The target is 50S ribosomal protein L7 from Acholeplasmataceae: MKRLKDTCSPLNLGLAYRAKKLVHGTENSLTAIKSKQATLVIIAADASANTIKKITDKAQFYQIDYLIGFETKILSKAIGKSNIKVVSLLDEGFKKMFI

The starting nanobody, numbered sequentially along its chain, is: DVQLVESGGGLVQPGGSLRLSCAASGRTVSDLATGWFRQAPGKAREFVVAILPSGTTLDAVSLEGRFTISRDNAKNTVYLQINSLRPEDTAVYYCASSRNPLVFISSGMPRLDYWGQGTLVTVSS

Folding the sequences together gives this model.
Amino acid sequence: MKRLKDTCSPLNLGLAYRAKKLVHGTENSLTAIKSKQATLVIIAADASANTIKKITDKAQFYQIDYLIGFETKILSKAIGKSNIKVVSLLDEGFKKMFI
Amino acid sequence: DVQLVESGGGLVQPGGSLRLSCAASGRTVSDLATGWFRQAPGKAREFVVAILPSGTTLDAVSLEGRFTISRDNAKNTVYLQINSLRPEDTAVYYCASSRNPLVFISSGMPRLDYWGQGTLVTVSS
């Protein structure tokens, strides 16, 4: 059983965002999931049940790994935004920093 | 460390209902994300339902809402209510939990910190 890596940190989201290897928001994440560009979807633990279900249903269908964790405030601050409940990584290297 | 013990499995008739229990020790269950997973013979383990520390729940789309998770903090126990049982629900049901984010790997085993040994539910055909 593998655990989260020691580099599992919201700070790495900021790095991915500046490298243009992260999209944020529900609709952008759904697009990335459907095109299979997403390598890992991160959903805030305090996102609404509707948002969690919508994203996890699509990630399940398209076989994209996903993580439910961190809170909206932490995800948002990591990329310099507000009210961000979903982010999607677009790069395998950044995904490996989390899982 | 956290230990999880499932109970409540058994033989049931189609259309019936069953409640499974997951008794936790070592940590307060309200501090954990806890989920139920199942594995039918010859199949991969699949996600059923989960409850987050916040109390928010999520379920697998394919199971059509027949599975409900709840939590009793006083007993440090998480429950799975299974309604309208069907023969295809026959499986070993596992309780699993994590302090850290829940991680779901496509087509593979979910990555959670603690797992129970499972309880068998058999639905007669």
């Amino acid at each position: 059983m593998k655990r989260l890596k020691d580099t599992c940190s919201p700070l790495n989201l900021g790095l991915a965002y500046r490298a243009k290897k992260l999209v944020h928001g529900t609709e952008n994440s759904l697009t990335a999931i459907k095109s299979k560009q997403a390598t890992l979807v991160i959903i805030a633990a305090d996102a609404s049940a509707n948002t969690i279900k919508k994203i996890t249903d699509k990630a399940q269908f398209y076989q994209i790994d996903y993580l439910i964790g961190f809170e909206t405030k932490i995800l948002s601050k990591a990329i310099g935004k507000s009210n961000i409940k979903v982010v999607s990584l677009l790069d395998e290297g950044f995904k490996k920093m989390f899982i | 460390d956290v230990q999880l013990v499932e109970s409540g499995g058994g033989l049931v008739q189609p259309g019936g209902s069953l409640r499974l229990s997951c008794a936790a020790s070592g940590r307060t269950v309200s501090d954990l994300a806890t989920g139920w997973f199942r594995q039918a013979p010859g199949k991969a383990r699949e996600f059923v339902v989960a409850i987050l520390p916040s109390g928010t729940t999520l379920d697998a789309v394919s199971l059509e809402g027949r599975f409900t998770i709840s939590r009793d903090n006083a007993k440090n126990t998480v429950y799975l209510q299974i309604n309208s049982l069907r023969p295809e629900d026959t499986a070993v049901y596992y309780c699993a939990s994590s302090r850290n984010p829940l991680v779901f790997i496509s087509s593979g085993m979910p990555r959670l910190d603690y797992w129970g040994q499972g309880t068998l539910v058999t639905v007669s055909s």

All structures here are predictions, and each verdict on binding comes from scoring their interfaces rather than from measurement.

## Mutant 1: CDR2 and CDR3

The edits are p.Leu52Ala, at a CDR2 leucine resting on target Ile68, and p.Ser106Ile, at a CDR3 serine that grazes target Gln63 and Asp65. The mutant is predicted to bind worse, so the start remains the working design. No reliable pose emerges. Shortening the leucine may uncover Ile68, but either edit could be responsible.

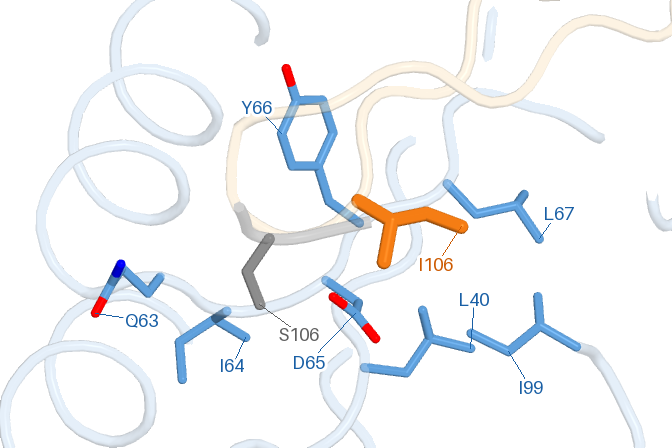
Edit p.Ser106Ile overlaid on the earlier pose near target Gln63 and Asp65, with the old side chain gray, the new one orange and target residues blue. Here and below, any dashes link polar atoms that lie close in one sampled model; the discussion ignores those that don't recur across predictions.

## Mutant 2: positions 103 and 104

In CDR3, p.Val103Met and p.Phe104Arg replace residues that brush target Tyr66 and Leu67, and Asp65 and Tyr66, respectively. Computed binding is about level, and neither edit is kept. The pose moves: Met103 makes a backbone hydrogen bond with the backbone of target Ile68, and Arg104 lies against Leu67. Binder Thr56 leaves target Ala49, perhaps cancelling those gains.

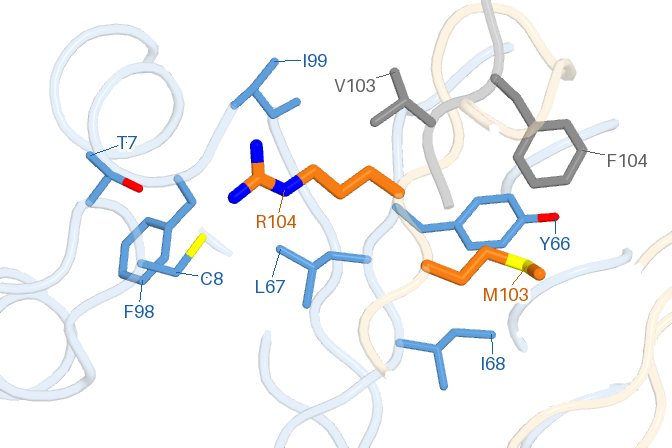
Edits p.Val103Met and p.Phe104Arg near target Tyr66, Leu67 and Ile68, with the old binder overlaid on the new pose.

## Mutant 3: position 113

The edit p.Asp113Ser removes a CDR3 carboxylate in marginal contact with target Met1 and Arg3. It is predicted to be harmful and is dropped. Ser113 hydrogen-bonds to target Asp6, but the binder repositions and its Leu52 comes off Ile68. An acid probably suits the target's basic N-terminus better.

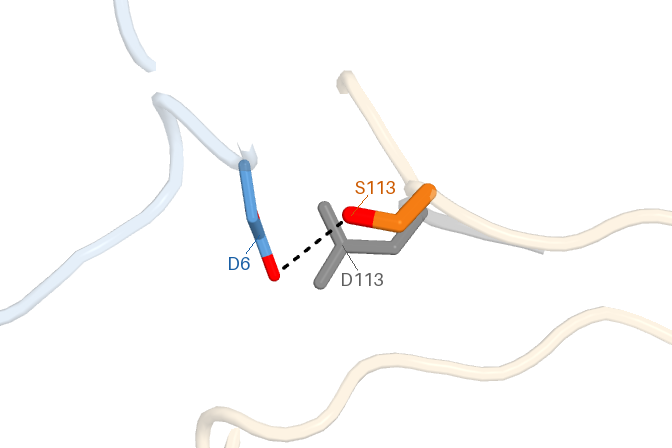
Edit p.Asp113Ser beside target Asp6, with the old binder overlaid on the new pose.

## Mutant 4: positions 56, 99 and 105

Here p.Thr56Ile changes a CDR2 residue lying on target Ala49, while p.Arg99Glu and p.Ile105Val change CDR3 residues with no stable target contact. Computed binding goes up, and all three enter the working design. Ile56 spans target Ala49 and Ile52, a nonpolar helical patch that should welcome a methyl in place of a hydroxyl. Val105 meets target Asp65, while Glu99 still has no regular partner. The credit cannot be divided among them.

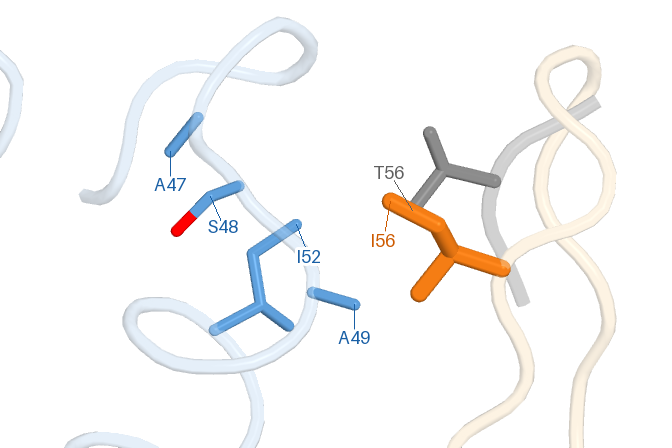
Edit p.Thr56Ile beside target Ala49 and Ile52.

## Mutant 5: position 104

In the working design, Phe104 leans on target Tyr66, and their backbones are hydrogen-bonded. With p.Phe104Ile, the mutant is predicted to bind more tightly and becomes the working design. Ile104 keeps both interactions, and its β-branched side chain may favor the extended backbone needed to pair with a strand. Binder Glu99 now forms salt bridges with target Arg3 and Lys5, and binder Asp113 bonds to the backbone of Leu4, although binder Ile56 loses Ile52.

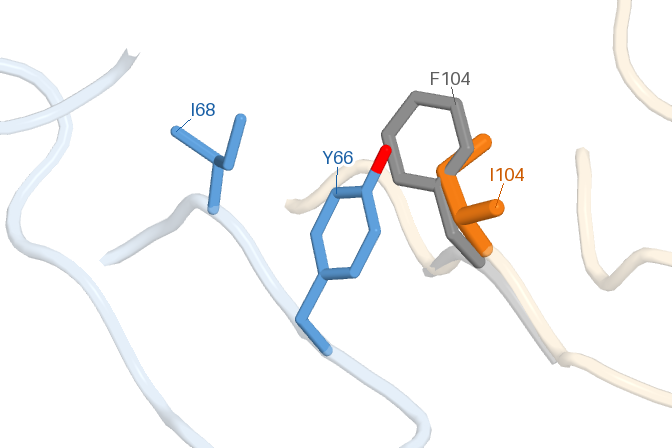
Edit p.Phe104Ile with target Tyr66 and Ile68.

## Mutant 6: positions 104 and 107

The edit p.Ile104Asn replaces that partner of target Tyr66, and p.Ser107Asp replaces a CDR3 serine just reaching target Asp65. Computed binding goes down sharply, and both are discarded. The model finds no convincing pose. Asparagine is a poor strand former and the new acid could repel Asp65, so either might undo the pairing.

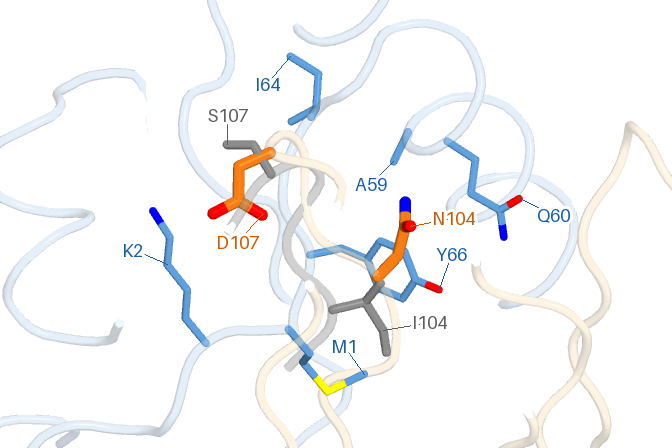
Edits p.Ile104Asn and p.Ser107Asp, with target Gln60, Ile64 and Tyr66 among the residues drawn.

## Mutant 7: positions 106, 112 and 114

Three CDR3 edits come together: p.Ser106Tyr, p.Leu112Trp and p.Tyr114Glu. Ser106 hydrogen-bonds to target Gln63 and Asp65, while Leu112 and Tyr114 only skim Leu4 and Arg3, respectively. The mutant is inferior by the score and is set aside. Tyr106 still touches Gln63 and keeps its backbone bond to Asp65, but the serine's other hydrogen bonds disappear. Trp112 and Glu114 find no lasting partners, and binder Asp113 releases Leu4. These uncompensated losses may account for the decline.

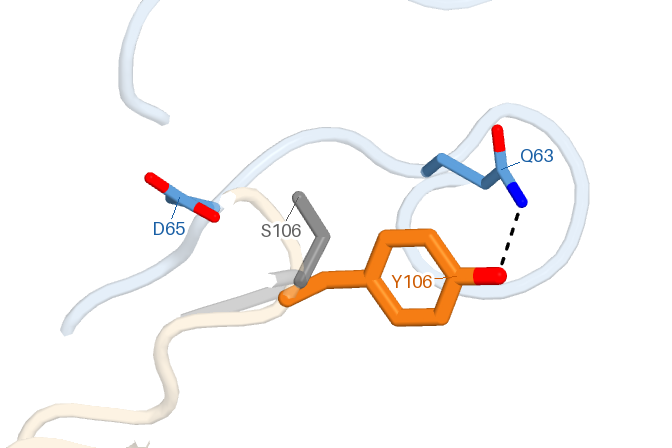
Edit p.Ser106Tyr beside target Gln63 and Asp65.

## Mutant 8: position 101

CDR3 Pro101 sits against target Leu4 and Leu67. The edit p.Pro101Trp is predicted to be harmless but brings no advantage, so proline stays. The indole additionally reaches target Cys8, Gly69 and Phe70, and binder Leu102 settles on Ile68, while Asp113 loses its bond to Leu4. The patch evidently has room for a large ring, though giving up proline's rigidity may offset the extra packing.

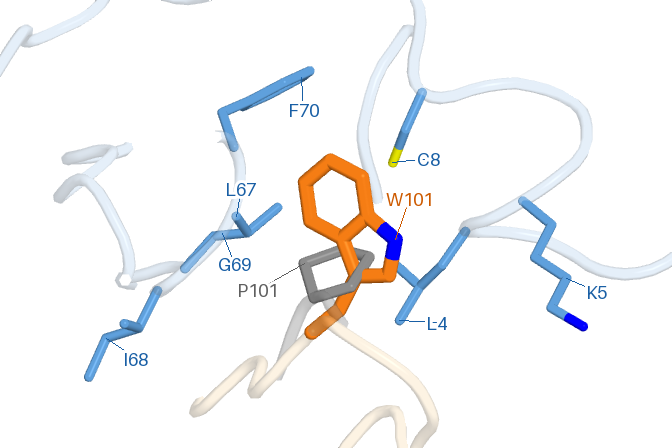
Edit p.Pro101Trp among target Leu4, Cys8, Leu67, Gly69 and Phe70.

## Mutant 9: position 111

The edit p.Arg111Lys alters a CDR3 arginine that lies along target Leu4 and hydrogen-bonds to the backbone of target Ile99. Computed binding hardly moves, and the working design is unchanged. Lys111 makes only glancing contact with Ile99, which suggests that the arginine's interactions contribute little.

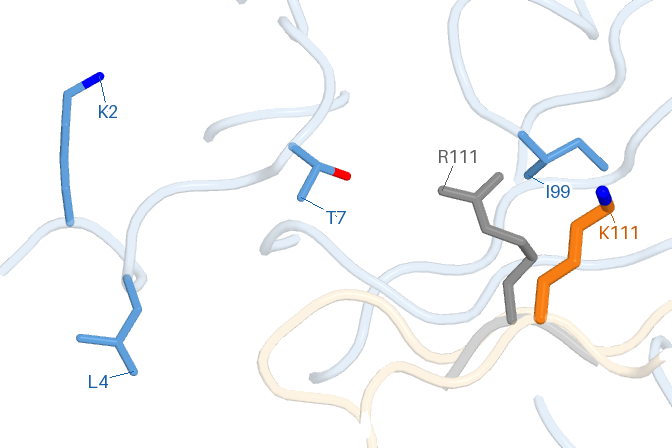
Edit p.Arg111Lys near target Leu4 and Ile99.

## Mutant 10: positions 102 and 112

In CDR3, p.Leu102Glu changes the residue whose backbone pairs with target Ile68, and p.Leu112Tyr changes one at the fringe of target Leu4. The mutant is predicted to bind much more weakly and is not kept. Glu102 loses the pairing and only grazes Leu4, Ile68 and Gly69, while Tyr112 has no stable contact. Binder Arg111 and Asp113 also let go of Leu4. A charge on this nonpolar surface is the likelier cause, although both mutants with an aromatic at 112 have fared poorly.

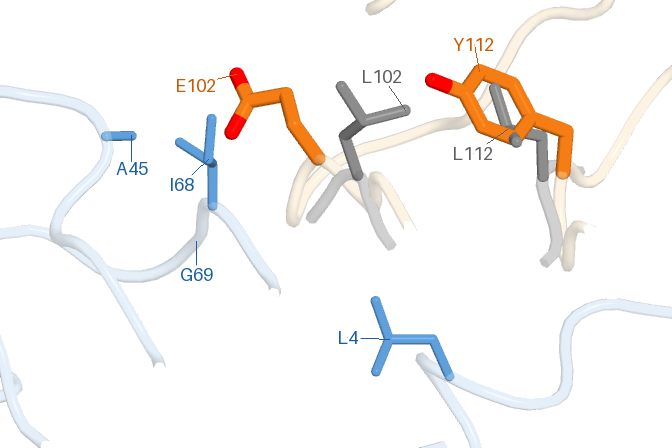
Edits p.Leu102Glu and p.Leu112Tyr, with target Leu4, Ile68 and Gly69.

## Mutant 11: position 111

With p.Arg111Ile, the arginine contacting target Leu4 and Ile99 gives way to a hydrophobic residue. The edit is predicted to be neutral and is not adopted. Ile111 touches target Lys2, Arg3, Leu4 and Ile99, but binder Glu99 loses both salt bridges and Asp113 its bond to Leu4. Packing seems to compensate for the polar contacts, and position 111 looks permissive.

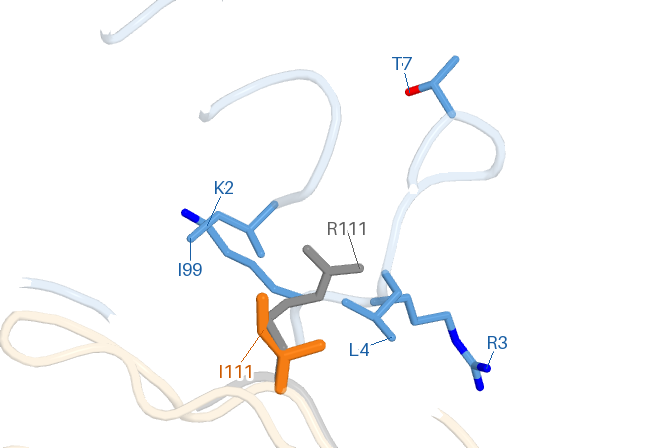
Edit p.Arg111Ile beside target Lys2, Arg3, Leu4 and Ile99.

## Mutant 12: positions 59 and 103

The edits are p.Asp59Tyr and p.Val103Tyr. CDR2 Asp59 forms a salt bridge with target Lys53, sits near the like-charged Asp57 and bonds through its backbone to Gln60. Val103 nestles against target Leu4, Leu67 and Ile99. The score is about the same, so the working design stands. Tyr59 retains only the backbone bond, shedding attraction and repulsion together. Tyr103 adds contact with target Leu40 and a hydrogen bond to Asp65. A few more contacts appear elsewhere, and the structure does not show why they bring no net gain.

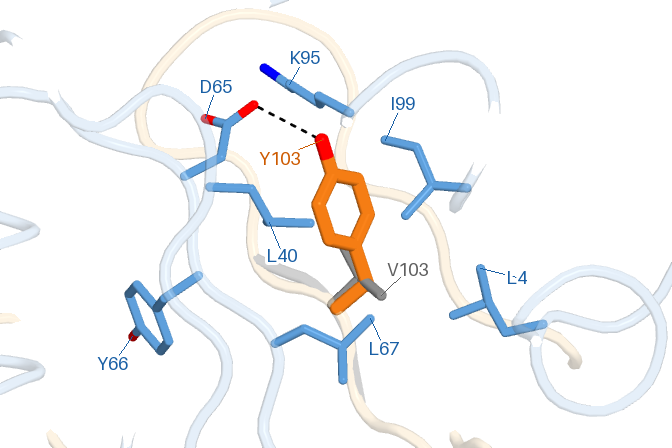
Edit p.Val103Tyr among target Leu4, Leu40, Asp65, Leu67 and Ile99.

## Mutant 13: positions 106 and 107

The edit p.Ser106Leu removes the serine bonded to target Gln63 and Asp65, and p.Ser107Gly trims its neighbor, which lightly touches Asp65. The pair is predicted to be helpful and joins the working design. Leu106 lies against Asp65, and Gly107 takes over the backbone bond to it.

The pose changes, with CDR3 apparently slipping by one residue along the target strand, so that binder Val103 now pairs with Ile68. Glycine's flexibility may permit this, though neither edit is tested alone. In CDR2, Ile56 regains target Ile52, Thr57 bonds to Lys53, and Leu58 moves from Ile68 to target Thr56. Framework Val61 loses contacts with target Asp57 and Gln60.

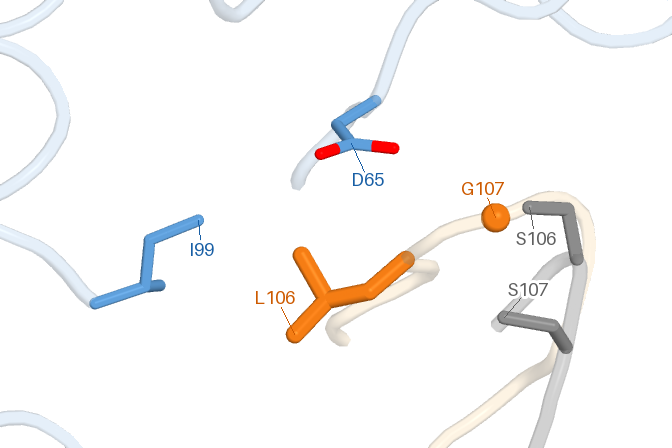
Edits p.Ser106Leu and p.Ser107Gly near target Asp65 and Ile99, with the old binder overlaid on the new pose.

## Mutant 14: position 103

The edit p.Val103Phe enlarges the residue now paired, backbone to backbone, with target Ile68. The mutant is superior by the score and becomes the working design. Phe103 preserves the hydrogen bond and lays its ring on Ile68. Binder Leu52 and Leu58 return to that same isoleucine, and Val61 to target Asp57. The ring probably completes a hydrophobic cluster joining CDR2 and CDR3 around Ile68.

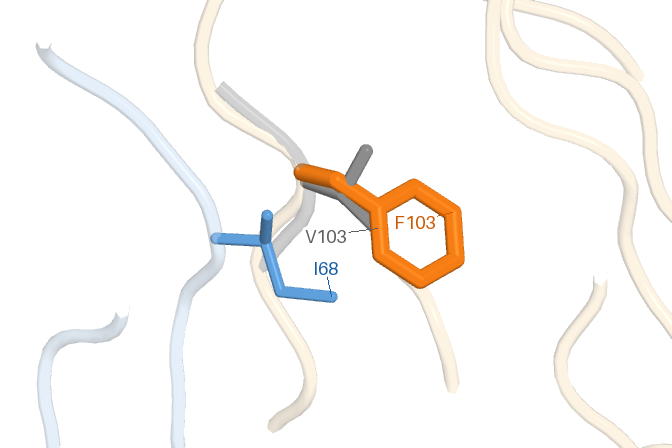
Edit p.Val103Phe beside target Ile68.

## Mutant 15: positions 32 and 110

The edits p.Leu32Gly in CDR1 and p.Pro110Ile in CDR3 replace residues with no persistent target contact. The mutant is predicted to bind far worse, and both are rejected. Neither new residue engages the target, yet binder Asp59 and Val61 lose their hold on target Gln60. Direct contacts do not explain this, but the leucine or proline may support the shape of the loops.

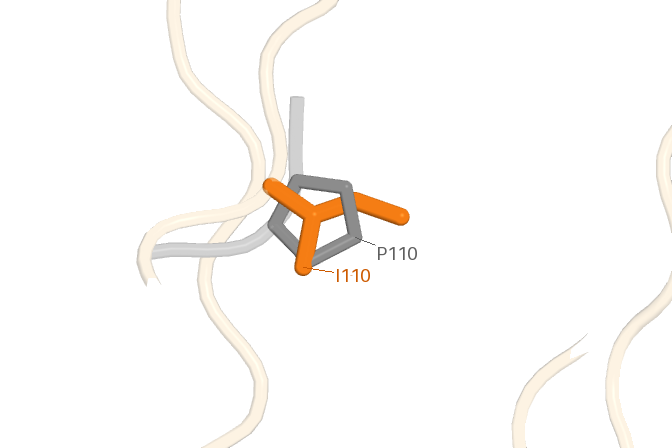
Edit p.Pro110Ile, with no target residue close enough to be drawn.

## Mutant 16: positions 100 and 103

In CDR3, p.Asn100Pro replaces a residue skimming target Leu4, and p.Phe103Tyr adds a hydroxyl to the ring on target Ile68. Computed binding goes down steeply, and neither edit is retained. The binder shifts, leaving Pro100 in faint contact with target Lys5. Tyr103 abandons Ile68 for the site it occupies in mutant 12, hydrogen-bonding to Asp65. Binder Leu102 loses Gly69 and Ile104 loses Leu4 and Leu67, despite new contacts from Glu99 to Lys5 and Asp113 to Arg3. The hydroxyl or the proline's backbone restriction may disfavor the newer strand register.

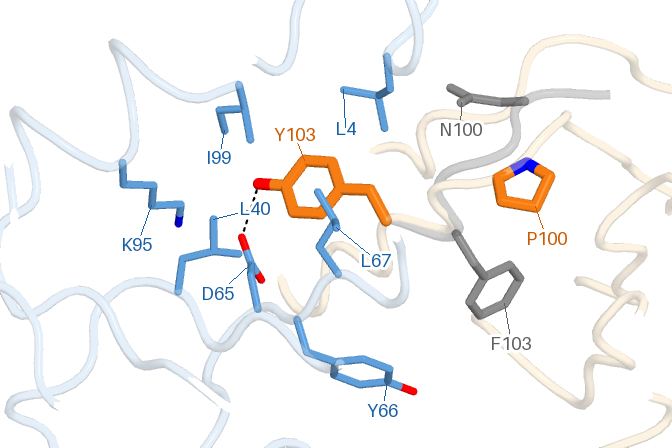
Edits p.Asn100Pro and p.Phe103Tyr, with target Leu4, Leu40, Asp65, Leu67 and Ile99.

## What the target wants

The best design is mutant 14, carrying p.Thr56Ile, p.Arg99Glu, p.Val103Phe, p.Phe104Ile, p.Ile105Val, p.Ser106Leu and p.Ser107Gly. It has a confidently modelled interface and is predicted to bind far better than the start.

Its sequence is: DVQLVESGGGLVQPGGSLRLSCAASGRTVSDLATGWFRQAPGKAREFVVAILPSGITLDAVSLEGRFTISRDNAKNTVYLQINSLRPEDTAVYYCASSENPLFIVLGGMPRLDYWGQGTLVTVSS

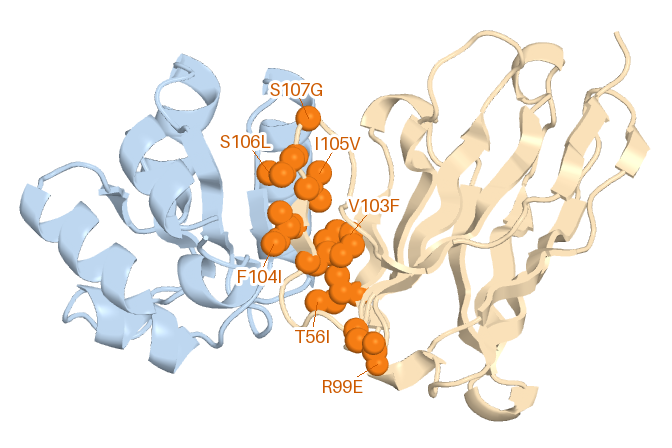
The final complex, with the target pale blue, the binder pale orange and side chains that differ from the start as orange spheres.

The predictions favor a CDR3 that pairs with the target's strand, with backbone bonds from binder Phe103 to Ile68, Val105 to Tyr66 and Gly107 to the adjoining Asp65. They favor nonpolar side chains along it: Leu102 against target Cys8, Gly69 and Phe70, β-branched Ile104 against Leu4 and Leu67, and Leu106 against Asp65 and Ile99.

Target Ile68 is the hub, enclosed by the binder's Phe103 ring and aliphatic Leu52 and Leu58. On the target's helical surface, the models favor hydrophobic Ile56 over Ala49 and Ile52, with binder Asp59 and Val61 holding Gln60 through their backbones.

The predictions argue against removing the acid at binder position 113. From combined edits, they also caution against polar residues at 102 and 104, an acid at 107, aromatics at 112, Pro100 with Tyr103, and disturbing Leu52, Leu32 or Pro110. Extra contacts alone, as at 101 and 111, bring no computed gain.